Q: The target is a DUF4251 domain-containing protein from Flavobacterium.

Target sequence: MRLLYILLFLSQAVFAQADYVKDNEELVFSFKTNNGKNVVLAKSKADKYLVYRFGTKSKIELEYPGDLKDSWSQFKYAYYFRGGGKANAGLEIQNIIFENDGYEYIIYYDYSAEDDQISVGVLVTNTKTNKEYKIIGNKNTIEGSLMEIRESGLLKMADELY

Starting minibinder: QDDLSPAAAAALADAVEVEDPFPDLDPGEVIRFGGEEFAAPRSLDELEDIYRRLRDSGDPNFTRDDLRRLRRLRRLLLRLEQ

The two are predicted to dock like this:
Amino acid sequence: MRLLYILLFLSQAVFAQADYVKDNEELVFSFKTNNGKNVVLAKSKADKYLVYRFGTKSKIELEYPGDLKDSWSQFKYAYYFRGGGKANAGLEIQNIIFENDGYEYIIYYDYSAEDDQISVGVLVTNTKTNKEYKIIGNKNTIEGSLMEIRESGLLKMADELY
Amino acid sequence: QDDLSPAAAAALADAVEVEDPFPDLDPGEVIRFGGEEFAAPRSLDELEDIYRRLRDSGDPNFTRDDLRRLRRLRRLLLRLEQ
Repeated sequence: MRLLYILLFLSQAVFAQADYVKDNEELVFSFKTNNGKNVVLAKSKADKYLVYRFGTKSKIELEYPGDLKDSWSQFKYAYYFRGGGKANAGLEIQNIIFENDGYEYIIYYDYSAEDDQISVGVLVTNTKTNKEYKIIGNKNTIEGSLMEIRESGLLKMADELY
Repeated sequence: QDDLSPAAAAALADAVEVEDPFPDLDPGEVIRFGGEEFAAPRSLDELEDIYRRLRDSGDPNFTRDDLRRLRRLRRLLLRLEQ
């Protein structure tokens, strides 16, 4: 009896993998955190919504927004670009921004030509205290790009100093 | 009051705290952005002038961290103007 329950429990755990990009969706941008969690930005194939998902392999811990109606307007995009030249190193910074329950989330992709460095992660800020935290992403796990949704015209644009 | 939503708690479990670049900013303090030094801005207009100067100059020493520090100052000045 207990062995049967253990086998059923293990079988159920194997089936509990979370679905980060649904069949009606396509991947926009994703990476794994240094702790092995998933950061995923997906959109519906018909471009009706954009959605952020974060969590473990088996559990989505945050899905934003909770109501996908008008979800494009729930995000902002901030872009900074300085081209390389004789005196300048190139720098490109892309941010996807939303606010949820008193916290601001910035999904970032940074490229610096001087260091040839790519940096990805999520900056999380308590909007009352302005205390900041950073979820560091593994650049070797990046899939997709933020540039396509930037060019889509569906996102609100934030201040360059956002 | 220390009410982390379940989602925020999950996110912060994997996060490292970011050091505040301006913990004790005093009037008249000199701040470096890129290769230049500036008096600490007293208003959003002064901050915007600093940013435009840095962007227009094409300063090769201007970094992602400099941009983050400018954004942080903007947030602090907005709070003071409430």

A: All structures here are predicted, and every verdict on binding is computed from them rather than measured.

Q: What do L to Y at position 12, Y to K at 51 and L to R at 70 do?

A: Computed binding goes down sharply, leaving no reliable pose. Binder L12 originally rests against target Y103, V124 and Y133, and binder Y51 against target Y80, E160 and L161. Disturbing both largely hydrophobic patches may be too much.

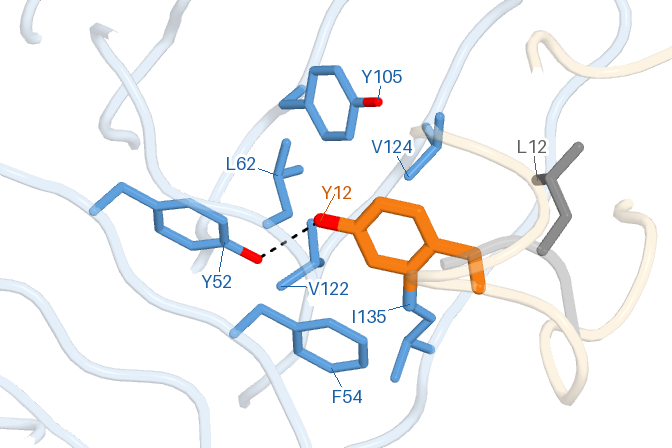
L to Y at position 12 near target F54, Y105 and V124, with the old side chain gray, the new one orange and target residues blue. Dashes in these pictures mark polar contacts in a single prediction; a bond that most other predictions lack is treated as absent in the text.

Q: How about L to D at position 70 with R to I at 74?

A: The predicted loss is large, with no dependable placement. Both original residues lie by target L161, though binder L70 only grazes it. A carboxylate may suit that greasy neighbor poorly.

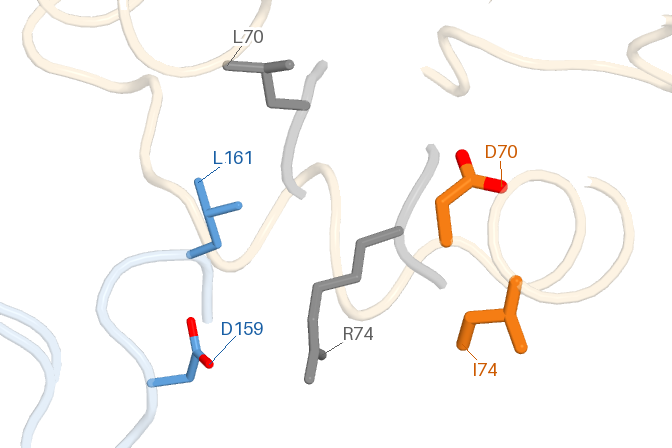
R to I at position 74 and L to D at 70, overlaid on the earlier pose near target D159 and L161.

Q: And F to L at position 62 with L to M at 70?

A: The pair is predicted to be harmless. Binder L62 keeps the contact with target Y80 and the backbone hydrogen bond to target R82, while binder M70 reaches target Y162. Both stay hydrophobic, which may explain the tolerance. The running best is unchanged.

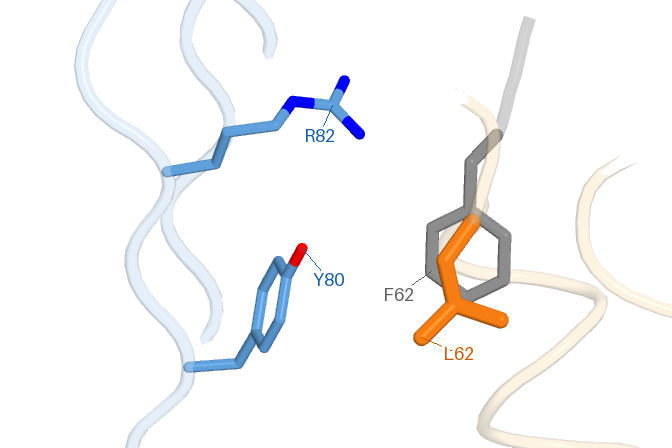
F to L at position 62 beside target Y80 and R82.

Q: What about A to W at position 10, A to Y at 11 and R to A at 71?

A: Computed binding holds about level, and they are not kept. The new rings cover target F54, and binder Y11 hydrogen-bonds to target Y52. Binder A71, however, gives up hydrogen bonds to the backbone of target E160 and Y162, so the effects may cancel.

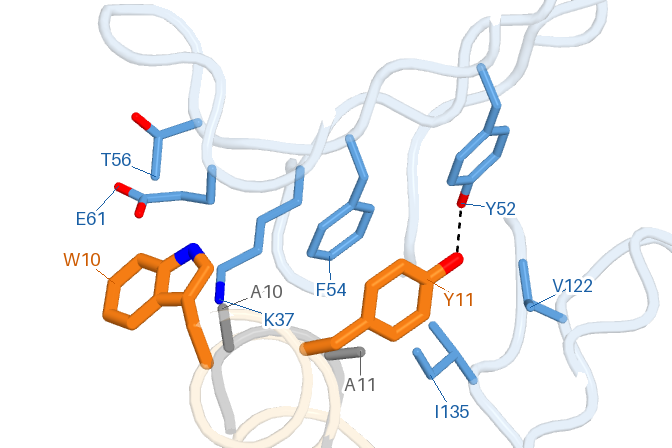
A to Y at position 11 and A to W at 10 near target Y52, F54 and E61.

Q: Next, L to M at position 12, D to W at 59 and R to L at 64?

A: This variant is expected to reduce affinity. Binder M12 loses target V124, and binder L64 cannot keep arginine's salt bridge to target D110. Binder W59 reaches target Y80, but binder Y51 and F62 lose it, suggesting displacement.

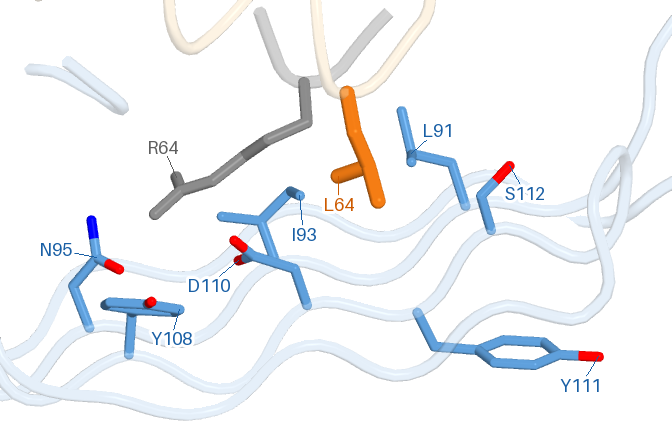
R to L at position 64 among target L91, I93 and D110.

Q: What follows from A to K at position 11, D to L at 14 and R to L at 75?

A: Computed binding goes down. The leucines remove salt bridges from binder D14 to target K37 and from binder R75 to target E104, a plausible cause. Binder K11 only brushes a hydrophobic patch ill suited to its charge.

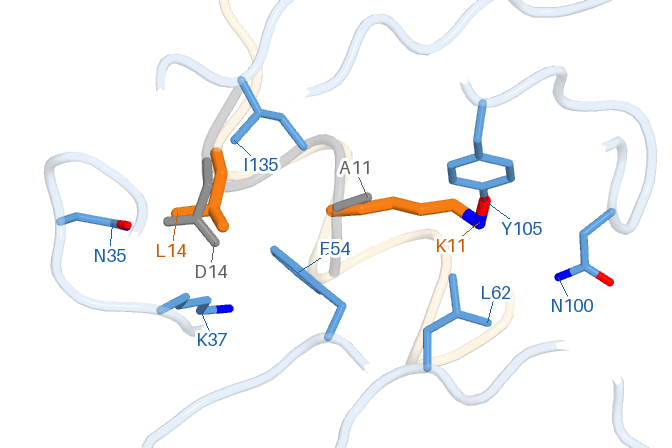
D to L at position 14 and A to K at 11 near target N35, K37 and F54.

Q: Take A to R at position 15, D to N at 59 and R to Q at 79.

A: They bring a predicted loss. Binder R15 loses target I135, and binder N59 drops the backbone hydrogen bond to target R82. A new hydrogen bond from binder Q79 to target N130 apparently cannot compensate.

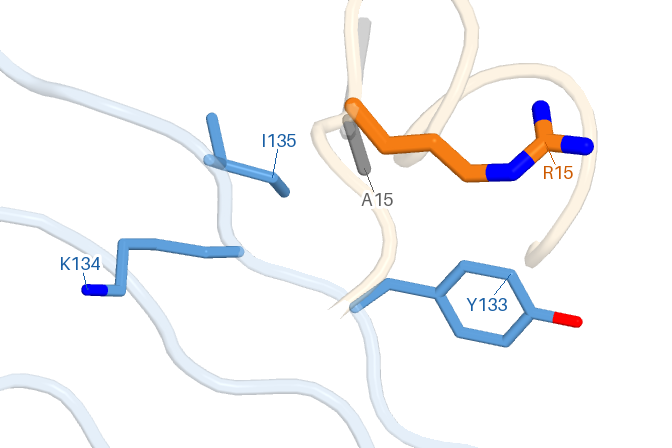
A to R at position 15 beside target Y133, K134 and I135.

Q: And D to Q at position 59, P to Q at 60 and R to V at 74?

A: These are predicted to be harmful. None of the new residues contacts the target consistently, whereas the originals reached target R82, A87 and L161, respectively. Removing proline may also loosen the binder's loop.

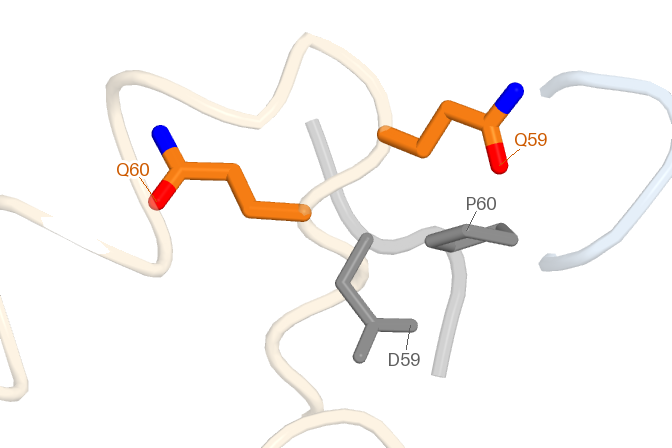
P to Q at position 60 and D to Q at 59, with the old binder overlaid on the new pose and no target residue near enough to draw.

Q: How do S to R at position 5, A to F at 8 and R to S at 64 fare?

A: Computed binding falls. Binder R5 gains a salt bridge to target D101, and binder F8 reaches target V124. Small, polar S64 on the binder keeps target I93 but loses D110 altogether, which may outweigh those additions.

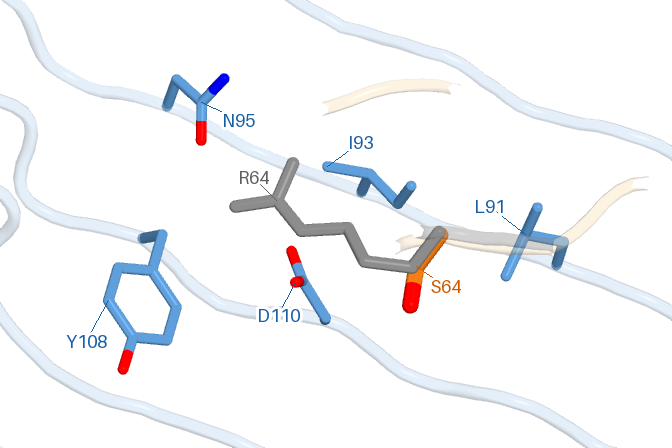
R to S at position 64 near target I93 and D110.

Q: What if A to F at position 8 comes with R to W at 71?

A: The result is a predicted loss. Binder F8 spreads onto target V124 and Y133, and binder W71 adds target I93 but loses the hydrogen bond to target E160's backbone. Binder A15 and R72 each lose a contact, so the bulk may unsettle the fit.

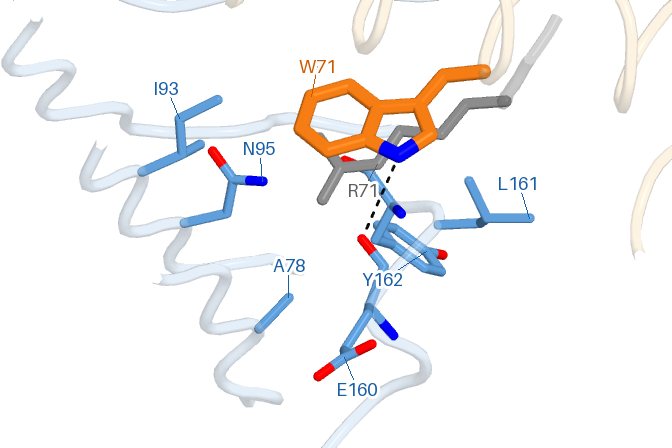
R to W at position 71 near target I93, L161 and Y162.

Q: What about T to K at position 63 with R to V at 64?

A: Computed binding is essentially unchanged, so neither is adopted. Binder V64 still touches target I93 and D110, without the salt bridge. Binder K63 forms one with target E114, perhaps balancing that.

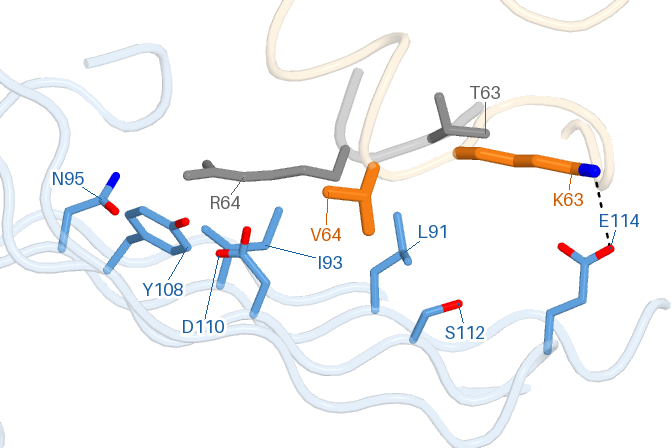
R to V at position 64 and T to K at 63 near target I93, D110 and E114.

Q: And A to Q at position 8 with D to N at 59?

A: The pair is expected to reduce affinity. Binder Q8 adds a hydrogen bond to target D101's backbone, and binder N59 retains its backbone bond to target R82. The contacts do not explain the drop, though losing a negative charge near that arginine could matter.

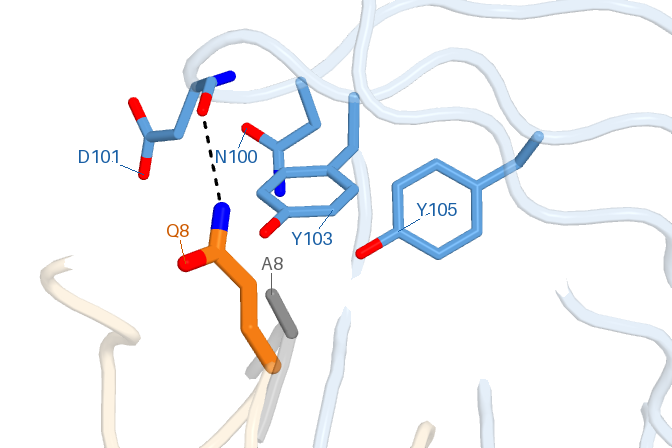
A to Q at position 8 near target D101 and Y103.

Q: Next, A to P at position 10 and R to Q at 72?

A: Computed binding goes down. Binder Q72 hydrogen-bonds to target E132 instead of target N130's backbone. Binder P10 still touches target E61, but proline may distort the first helix, where binder A7 loses target L62.

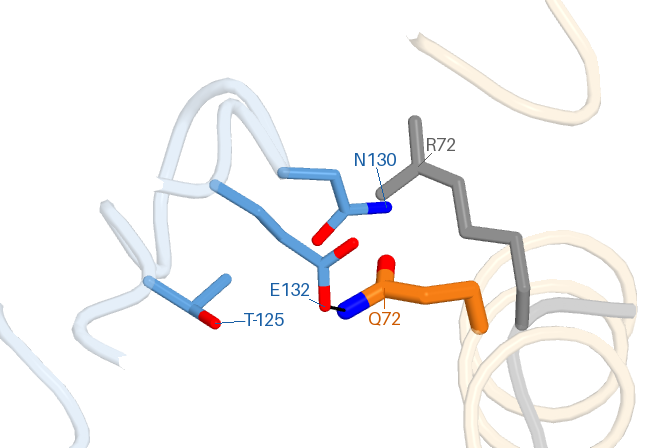
R to Q at position 72 near target N130 and E132.

Q: What do E to P at position 17 and L to F at 67 do?

A: They give a predicted gain and become the running best. Binder F67, in the third helix, keeps target Y80 and I93 and extends to E160 and L161, plausibly filling that space better. Binder P17 loses a salt bridge to target K131 but stays against Y133, and may stiffen its loop.

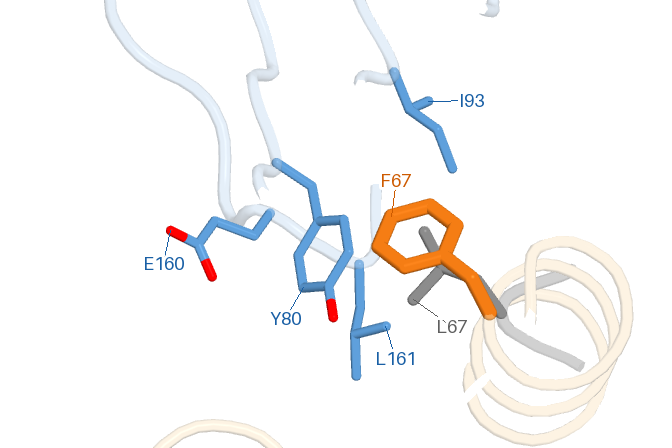
L to F at position 67 among target Y80, I93, E160 and L161.

Q: On that design, how about F to L at position 62, R to V at 64 and R to L at 79?

A: Computed binding goes up, making this the running best. Binder V64 touches target I93 as well as D110, and binder L79 settles against target N130, which arginine only skimmed. Binder L62 leaves target Y80 but keeps its backbone bond to R82. The substitutions at 62 and 64 appeared in neutral variants earlier, so position 79 or the new background may matter.

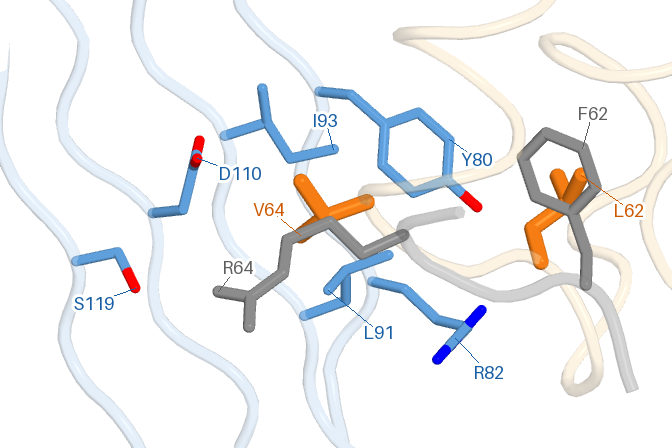
R to V at position 64 and F to L at 62 near target Y80, R82, I93 and D110.

Q: Then S to L at position 5, L to F at 47 and R to Y at 68?

A: These are expected to enhance affinity and are carried forward. Binder Y68 trades a salt bridge to target D110 for hydrogen bonds to N95 and D110, stays against target L123, and removes a positive charge near target K134. That chemistry seems apt, though it is not tested alone. Binder L5 now leans on target D101, while binder F47 loses target L161.

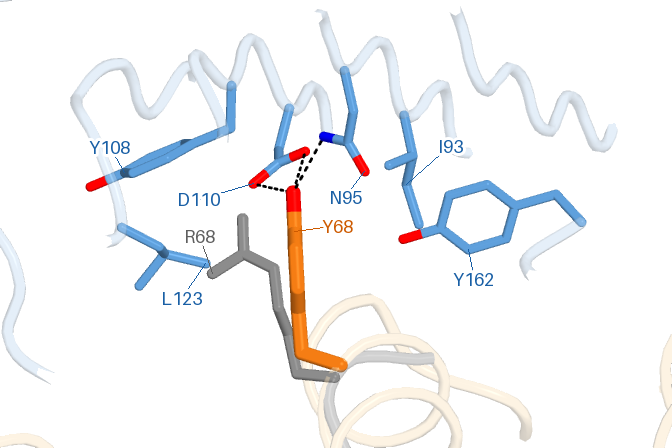
R to Y at position 68 near target N95, D110 and L123.

Q: And A to Q at position 15 with V to S at 18?

A: The predicted loss is large. Binder Q15 still touches target Y133. Binder S18 keeps the backbone pairing with target E132 and adds a hydrogen bond, but loses valine's packing against target Y133 and K134. The first helix also sheds contacts, suggesting that valine helps anchor this stretch.

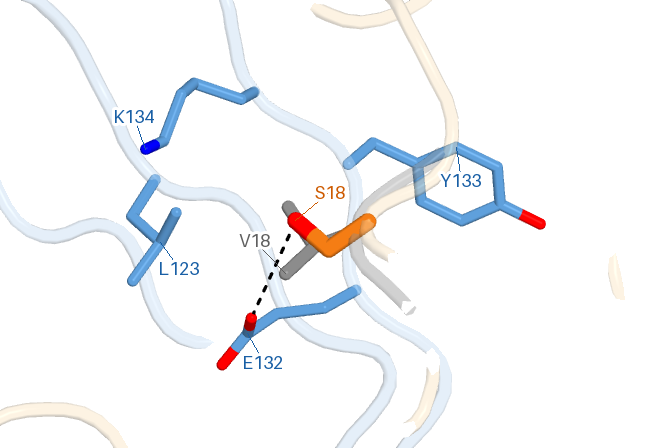
V to S at position 18 beside target E132, Y133 and K134.

Q: Which design is best overall?

A: The one combining L5, P17, F47, L62, V64, F67, Y68 and L79 on the binder. Its computed binding is far above the start, with a confidently predicted interface.

Final sequence: QDDLLPAAAAALADAVPVEDPFPDLDPGEVIRFGGEEFAAPRSLDEFEDIYRRLRDSGDPNLTVDDFYRLRRLRRLLLLLEQ

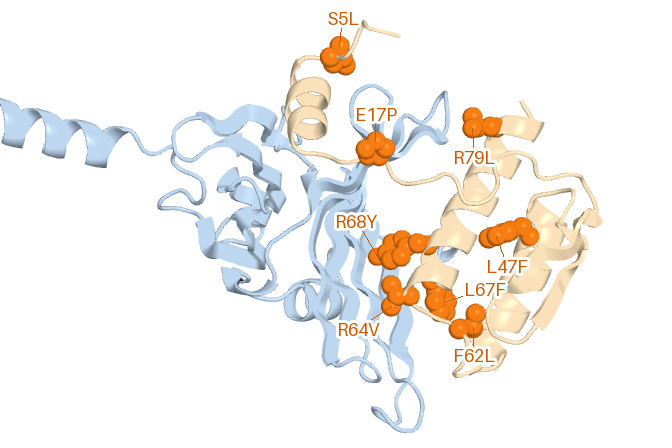
The final complex, with the target pale blue, the binder pale orange and substituted side chains as orange spheres.

Q: What does this target want from a binder?

A: With substitutions always grouped, single-position lessons are inferences. The predictions favor leucine at binder position 12 against target V124 and Y133, and backbone pairing from positions 16 and 18 to target K134 and E132, with valine at 18 and proline between. Around target Y80, I93, D110 and Y162, they favor valine at 64 and aromatics at 51, 67 and 68. They also favor keeping binder D14 opposite target K37, binder D59 by target R82, and arginines at 71, 72 and 75 facing target E104 and E132.

They disfavor enlarging the binder's alanines at 8 and 15, proline at 10, charge at 70, and shortening binder R74 beside target L161.